Designing a minibinder against an RnlA/LsoA DBD domain-containing protein

The target is a bacterial toxin RNase RnlA/LsoA DBD domain-containing protein from the unclassified Microgenomates group.

Target sequence: MPGPITIKLDEQQPWFQYLTPDQKALVRQSFVLLNRERTNRQPAFTDYSFVIFPLAKAYEGFIKKFLFDLDIIGQAAYESDHFRIGKSLNPDLSPRYRDPDWVVDRLDRLCGTIKSQSYSQLLWQTWKACRNQLFHYFPHHQRSLSLKEAEDRLGQLIQTMEITLNCPAFTRVTSSDTIQP

Starting binder: DDDDDDDDDDFFDLDGDDDDIDDQFWALFSVFLRNGVSIDFFIEIFALIMSLSPEGKKKFIKFIRDLYKKNGGKAKALLKDLDEIRAFLKSLS

In silico complex, binder last:
């Protein structure tokens, strides 16, 4: 059997501690859904992507908070419900549609790479996998995620958040929060 | 000029194109989660929406947009119409 038997939420880990209270509640909600469905002896659904959605929403908030804490986006963008991850982190966005909210280059200059992958690529690939699975409009993208596959997506979201907090610029900011001019 | 309850106004600021449909579903589910709809309702609605054909998804988003405008352009007001939303989704199956 590939992978672990059951993913468990460890609230002591740094990625969880970094989240806002609302984001923590969303993470807990995904685990409530996962644990509820794992106790069912008969599969109730053909698609378990609903398990992913609350944690993916927390991940959206995580990205905004991380970009804000790095001074990549300002207070207005951070507080706005109109800030769109799809326009901000998509490395394939056509250059003529890139505006000041396109943050790929700034993020990659600050954080660099992990084993030949940039932090922006990691964040974007995780966003695609967890948003595209939930909301694809096109008919041949009607995906049926097993409960195990949904659990794997939860693990992917968590791993990405764990890795992202190792960004060198972020560790310097959190180590130097008492700087005086 | 001072509409305080429109946290999700970009949800309904439509270009009227297929690219906006994914964003509109993302926003709709966010409205449900933010306002504490029951777990059983959330799961049921999610499953119904995700099973829709592309044409069904377009019809559903148009229905939601019409409800949004009927309720004065406030996404939170959709919570008053949960039974109508569920019934419409079932009719699209």
């Amino acid at each position: 059997m590939p992978g672990p038997i059951t993913i468990k939420l460890d609230e002591q880990q740094p990625w969880f501690q970094y989240l806002t209270p609302d984001q923590k509640a969303l993470v807990r909600q995904s685990f409530v859904l996962l644990n509820r469905e794992r106790t069912n002896r008969q599969p109730a659904f053909t698609d378990y992507s609903f398990v992913i959605f609350p944690l993916a929403k927390a991940y959206e908030g995580f990205i905004k908070k991380f970009l804000f804490d790095l001074d990549i986006i300002g207070q207005a963008a951070y507080e706005s419900d109109h800030f769109r991850i799809g326009k901000s982190l998509n490395p394939d966005l056509s250059p003529r549609y890139r505006d000041p909210d396109w943050v790929v280059d700034r993020l990659d200059r600050l954080c660099g790479t992990i084993k030949s992958q940039s932090y922006s690529q990691l964040l974007w690939q995780t966003w695609k996998a967890c948003r595209n699975q939930l909301f694809h409009y096109f008919p041949h993208h009607q995906r049926s995620l097993s409960l195990k596959e949904a659990e794997d997506r939860l693990g992917q979201l968590i791993q990405t958040m764990e890795i992202t907090l190792n960004c060198p610029a972020f560790t310097r900011v959190t180590s130097s929060d008492t700087i005086q001019p | 000029d001072d509409d305080d309850d429109d946290d999700d106004d970009d949800f309904f600021d439509l270009d009227g194109d297929d690219d906006d449909i994914d964003d509109q579903f993302w926003a709709l589910f966010s409205v449900f989660l933010r306002n504490g709809v029951s777990i059983d309702f959330f799961i049921e609605i999610f499953a119904l929406i995700m099973s829709l054909s592309p044409e069904g998804k377009k019809k559903f988003i148009k229905f939601i947009r019409d409800l949004y405008k009927k309720n004065g352009g406030k996404a939170k007001a959709l919570l008053k119409d949960l039974d109508e939303i569920r019934a419409f989704l079932k009719s699209l199956s």

All structures and effects described here are computed, and none is measured by experiment.

If the binder takes on Trp26Ile and Met50Val, its engagement with the target is predicted to be impaired. Binder Trp26 lies against a broad patch that includes target Lys57, Trp127 and Arg131, and hydrogen-bonds to Glu60. Isoleucine reaches only Phe53 and Phe135, while the shorter valine at 50 loses target Leu134. Both swaps give up contact without adding polar bonds.

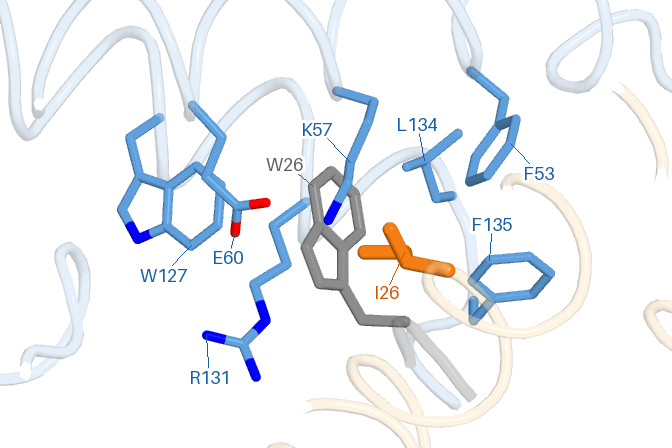
Trp26Ile near target Phe53, Glu60 and Phe135, with the old side chain gray, the new one orange and target residues blue. Only one of the repeated predictions is pictured each time, with dashes for its possible hydrogen bonds; some don't hold up in repeat predictions, and the text doesn't count them.

With Trp26Asp and Met50Arg, the predicted grip on the target tightens. In the binder's second helix, Asp26 forms salt bridges with target Lys57 and Arg131, although it sits near the like-charged Glu60. In the third helix, Arg50 trades hydrophobic packing for a salt bridge to target Asp47 and hydrogen bonds to Ser49 and the backbone of Leu134 and Arg143. Complementary charge plausibly helps at both sites, and this mutant becomes the best design so far.

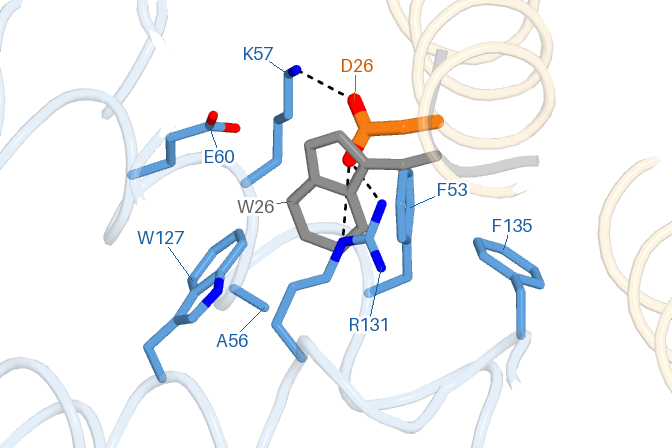
Trp26Asp beside target Lys57, Glu60 and Arg131.

As far as binding the target goes, combining Asp22Trp, Ile43Trp and Phe46Tyr is predicted to be highly detrimental. No reliable bound structure emerges. Binder Ile43 and Phe46 normally nestle against target Phe50 and its neighbors, where extra bulk or a hydroxyl may not fit, and tryptophan at 22 cannot keep the salt bridge to target Arg131.

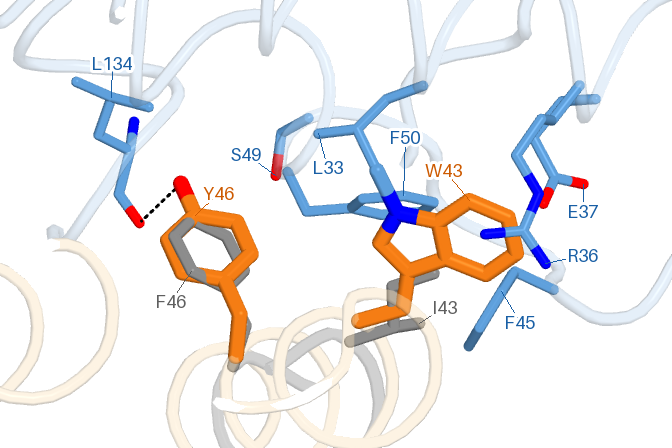
Phe46Tyr and Ile43Trp near target Phe45, Ser49 and Phe50.

Under Phe29Leu, Leu33Phe and Leu52Tyr, the computed affinity moves downward. Binder Leu29 keeps the same partners, and Tyr52 still only grazes the target. The clearer change is at binder position 33, where the ring gains target Gln29 but loses Leu26 and Phe53, suggesting a poorer fit than leucine.

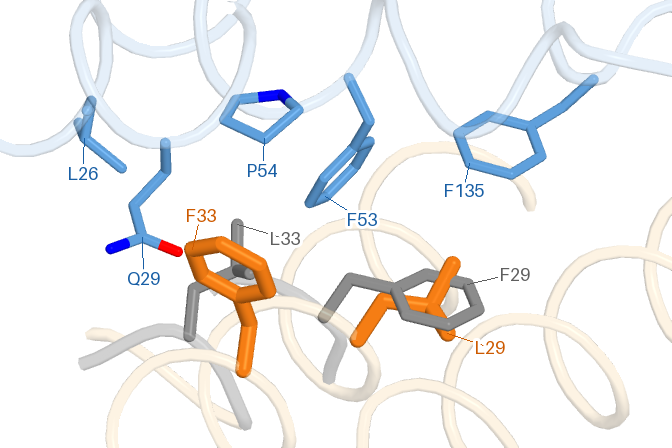
Leu33Phe and Phe29Leu near target Leu26, Phe53 and Phe135.

The mutant with Phe25Pro, Ile39Val and Pro54Phe is predicted to bind less avidly than the best design so far. The binder shifts on the target. Its Pro25 loses target Phe135 and may distort the second helix, while Phe54 only brushes target Tyr137. Binder Val39 adds contact with target Leu33, apparently too little to compensate.

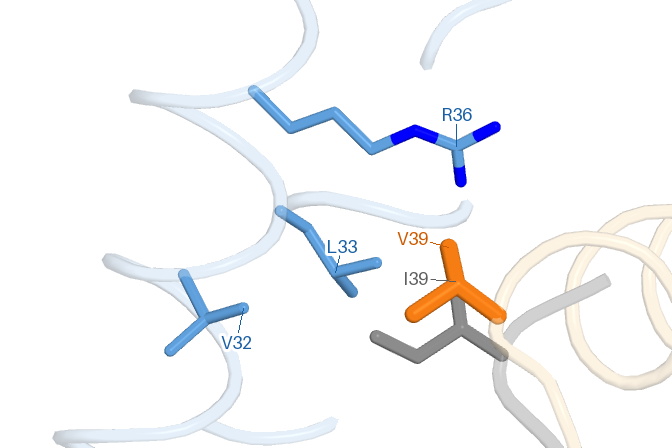
Ile39Val beside target Val32, Leu33 and Arg36.

If the binder takes on Phe11Tyr, Ile39Leu and Phe46Leu, its engagement is expected to be severely impaired. Binder Tyr11 picks up target His82, and Leu39 moves from target Arg36 to Val32 and Leu33. At binder position 46, leucine loses target Ser49 and Phe53, so this hydrophobic patch may need the full aromatic ring.

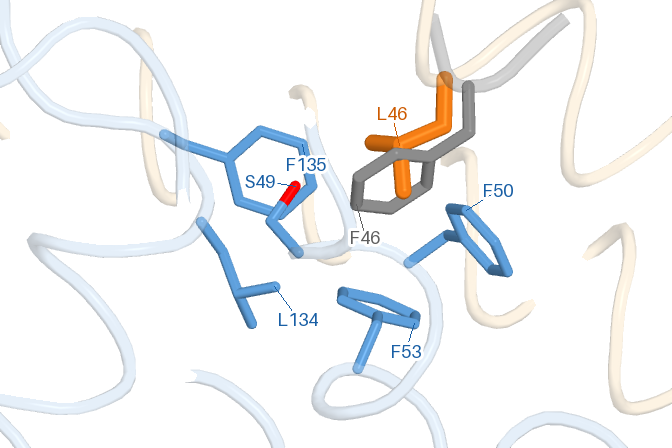
Phe46Leu among target Phe50, Phe53 and Phe135.

With Asp10Ser, Asp22Tyr and Arg50Ile, the modelled grip loosens. Binder Ser10 drops a hydrogen bond to target His82, and Tyr22 gives up the Arg131 salt bridge for contacts with Phe135 and His136. Binder Ile50 touches only target Phe135, and the binder shifts. Losing the arginine's polar network is a likely contributor.

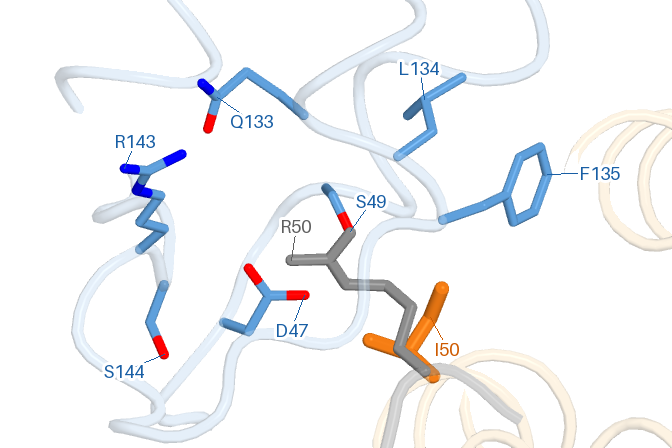
Arg50Ile near target Asp47, Ser49, Leu134 and Arg143.

For predicted binding, the combination of Asp10Phe, Asp18Leu and Asp23Tyr is about neutral. Binder Phe10 rests on target His82 in place of a hydrogen bond, and Tyr23 lies against target Arg84 without the old salt bridge. Binder position 18 stays clear of the target. Packing may offset the lost polar bonds, but the mutant is not kept.

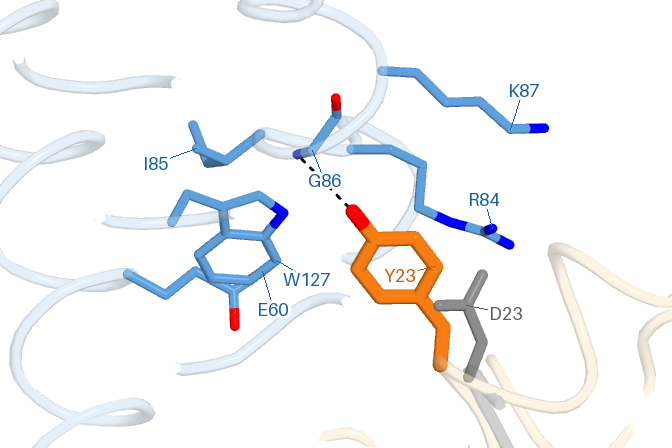
Asp23Tyr near target Arg84 and Lys87.

Under Leu33Val, Arg50Tyr and Pro54Val, the predicted affinity falls steeply. The complex cannot be modelled with confidence, so the new contacts are unknown. Tyrosine lacks the charge that pairs binder Arg50 with target Asp47, and valine may be too short for the patch around target Leu26, Phe53 and Pro54.

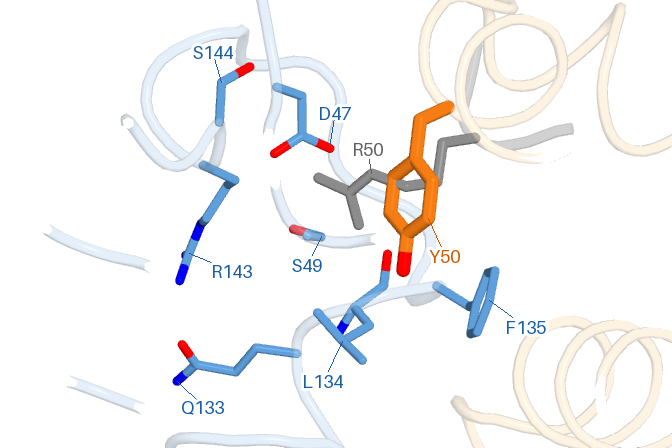
Arg50Tyr near target Asp47, Ser49 and Arg143.

The Asp23Glu and Ser30Gln mutant is expected to bind less avidly than the best design so far. Binder Glu23 keeps the salt bridge to target Arg84 but no longer packs against it, and Gln30 gains a hydrogen bond to target Lys57. Binder Asp26 slips off target Phe53, but the contacts do not clearly explain the decline.

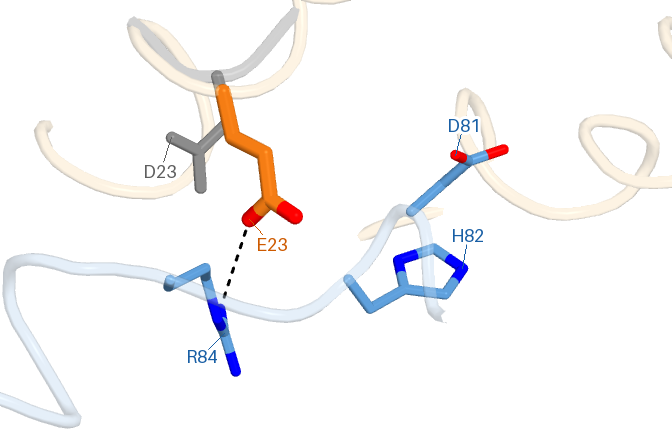
Asp23Glu near target Asp81, His82 and Arg84.

If the binder takes on Asp18Ala, Phe42Val and Lys58Arg, its engagement is predicted to be greatly weakened. No dependable complex emerges. Of these binder positions, only 42 was in steady contact, its ring lying against target Leu33, Phe50 and Phe53. Valine would probably leave a gap there.

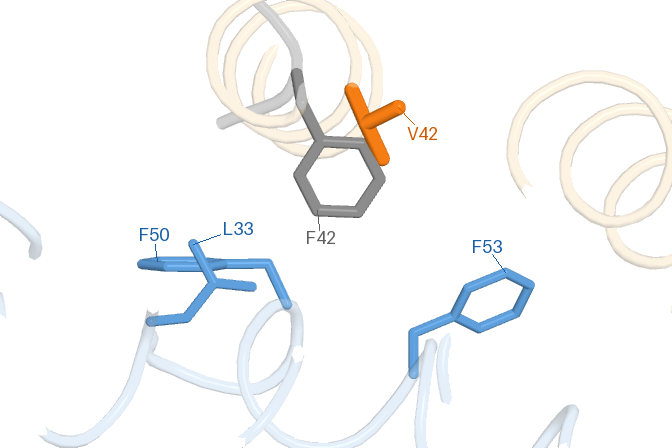
Phe42Val beside target Leu33, Phe50 and Phe53.

With Asp7Arg, Asp40Gln and Ser53Ile, the computed grip slackens. Binder Arg7 gains a salt bridge to target Asp22, and Ile53 settles against target Tyr137. However, neutral Gln40 loses the salt bridge to target Arg36, and binder Asp10 comes close to target Asp81. The lost attraction and new repulsion may outweigh the gains.

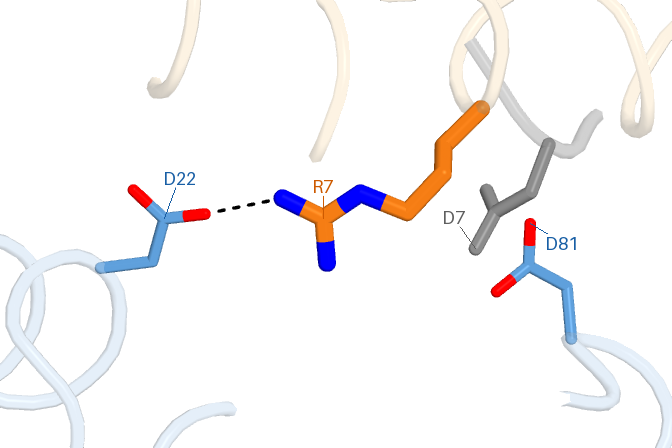
Asp7Arg near target Asp22 and Asp81.

As far as binding goes, combining Asp10Ser, Ile39Asp and Ile43Val is predicted to be beneficial. Binder Asp39 exchanges packing against target Arg36 for a hydrogen bond to Gln29 and contact with Leu33. The smaller Val43 lets go of target Leu33 but keeps Phe45 and Phe50. Binder Ser10 loses the bond to target His82 and removes a negative charge near Asp81. No swap can be credited alone, and all three are carried forward in the best design so far.

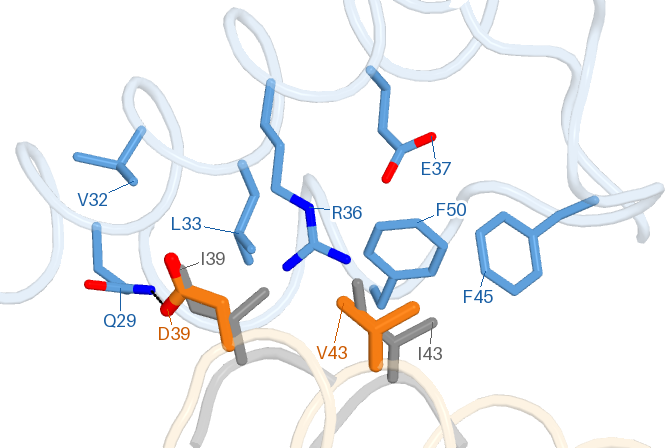
Ile43Val and Ile39Asp near target Gln29, Leu33, Phe45 and Phe50.

Under Leu14Trp, Asp22Phe and Asp40Asn, the expected affinity drops sharply. Binder position 14 makes no lasting contact either way. Binder Phe22 lies along target Phe135, His136 and Tyr137 but loses the Arg131 salt bridge and a backbone hydrogen bond, while Asn40 holds target Arg36 by a hydrogen bond alone. Added packing seems a poor substitute for these charge pairs.

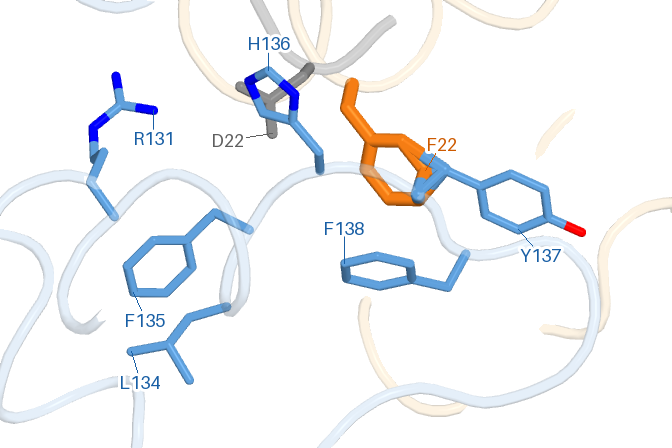
Asp22Phe near target Arg131, Phe135, His136 and Tyr137.

The Asp22Pro and Leu33Thr mutant is predicted to bind far less avidly than the best design so far. Binder Pro22 still touches target Phe135 but makes none of the aspartate's polar bonds. The small, polar Thr33 keeps target Leu26 and loses Phe53 and Pro54. The binder shifts, consistent with weakened anchoring at both ends of this stretch of helix.

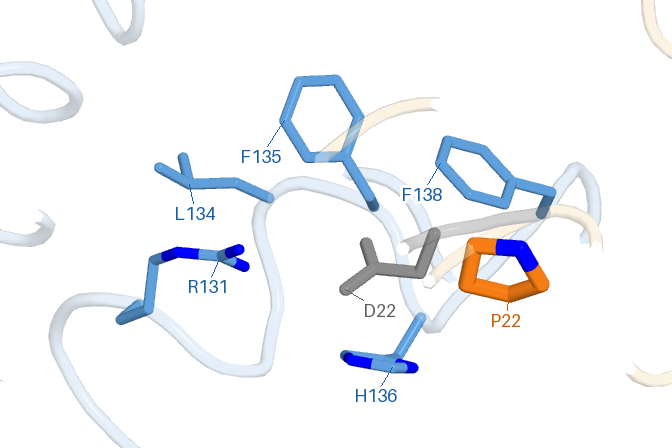
Asp22Pro beside target Arg131 and Phe135.

If the binder takes on Asp15Glu, Ala47Leu and Pro54Arg, its engagement is expected to be enhanced. Binder Ala47 had no steady contact, whereas leucine reaches target Phe45, Asp47 and Phe50, extending the third helix's hydrophobic face. This is the most plausible source of the gain, since binder Glu15 stays off the target and Arg54 rests on Tyr137 as proline did. This mutant is now the best design so far.

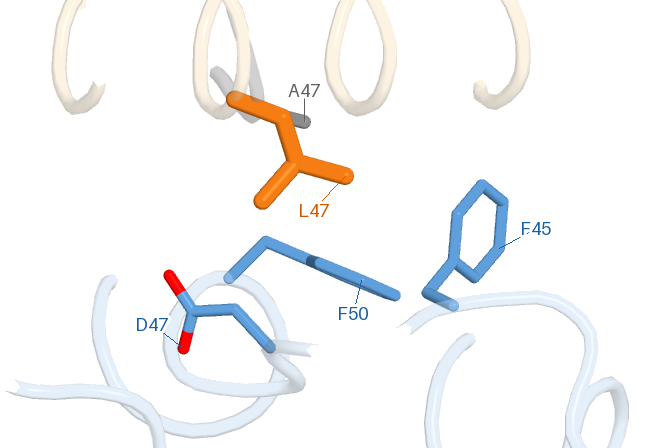
Ala47Leu beside target Phe45, Asp47 and Phe50.

With Phe25Ala and Lys57Arg, the predicted grip neither tightens nor loosens appreciably. Binder Ala25 still touches target Phe135, suggesting that the ring is dispensable. Binder Arg57 makes firmer contact with target Tyr137, while Asp22 loses its hydrogen bonds to the target backbone. The swaps are not kept.

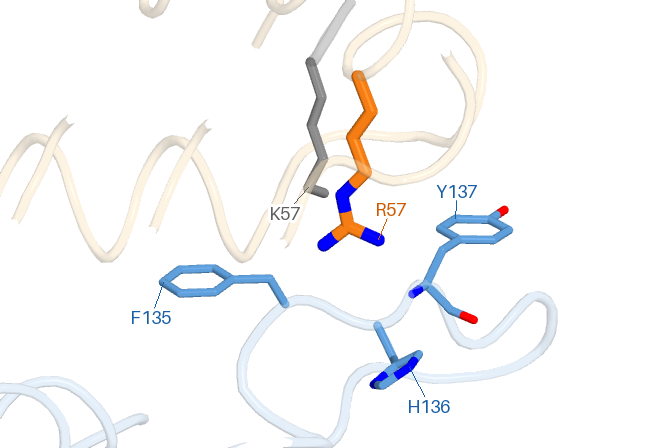
Lys57Arg near target Phe135, His136 and Tyr137.

The best design overall carries Asp10Ser, Asp15Glu, Trp26Asp, Ile39Asp, Ile43Val, Ala47Leu, Met50Arg and Pro54Arg. It is predicted to bind far better than the starting binder, with a confidently modelled interface.

Final binder: DDDDDDDDDSFFDLEGDDDDIDDQFDALFSVFLRNGVSDDFFVEIFLLIRSLSREGKKKFIKFIRDLYKKNGGKAKALLKDLDEIRAFLKSLS

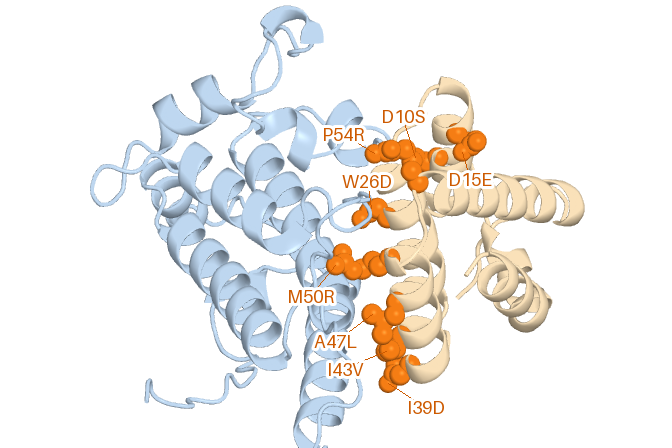
The final complex, with the target pale blue, the binder pale orange and side chains that differ from the start as orange spheres.

The predictions favor a hydrophobic center ringed by matched charges, carried mainly by the binder's second and third helices. Because the swaps come in groups, each preference is an inference. The target's Phe45, Phe50, Phe53 and Phe135 are best covered by binder phenylalanines at 29, 42 and 46, leucines at 33 and 47, and a compact valine at 43.

Around that center, the favored binder has aspartates at 22 and 26 for target Arg131 and Lys57, at 40 for Arg36, and at 39 to hydrogen-bond with Gln29. An arginine at 50 meets target Asp47, Ser49 and the nearby backbone. Binder positions 10, 23 and 25 appear more forgiving. The changes to avoid are removing the charge at 22, 40 or 50, shrinking the rings at 42 or 46, resizing the leucine at 33, crowding position 43 and placing proline in the second helix.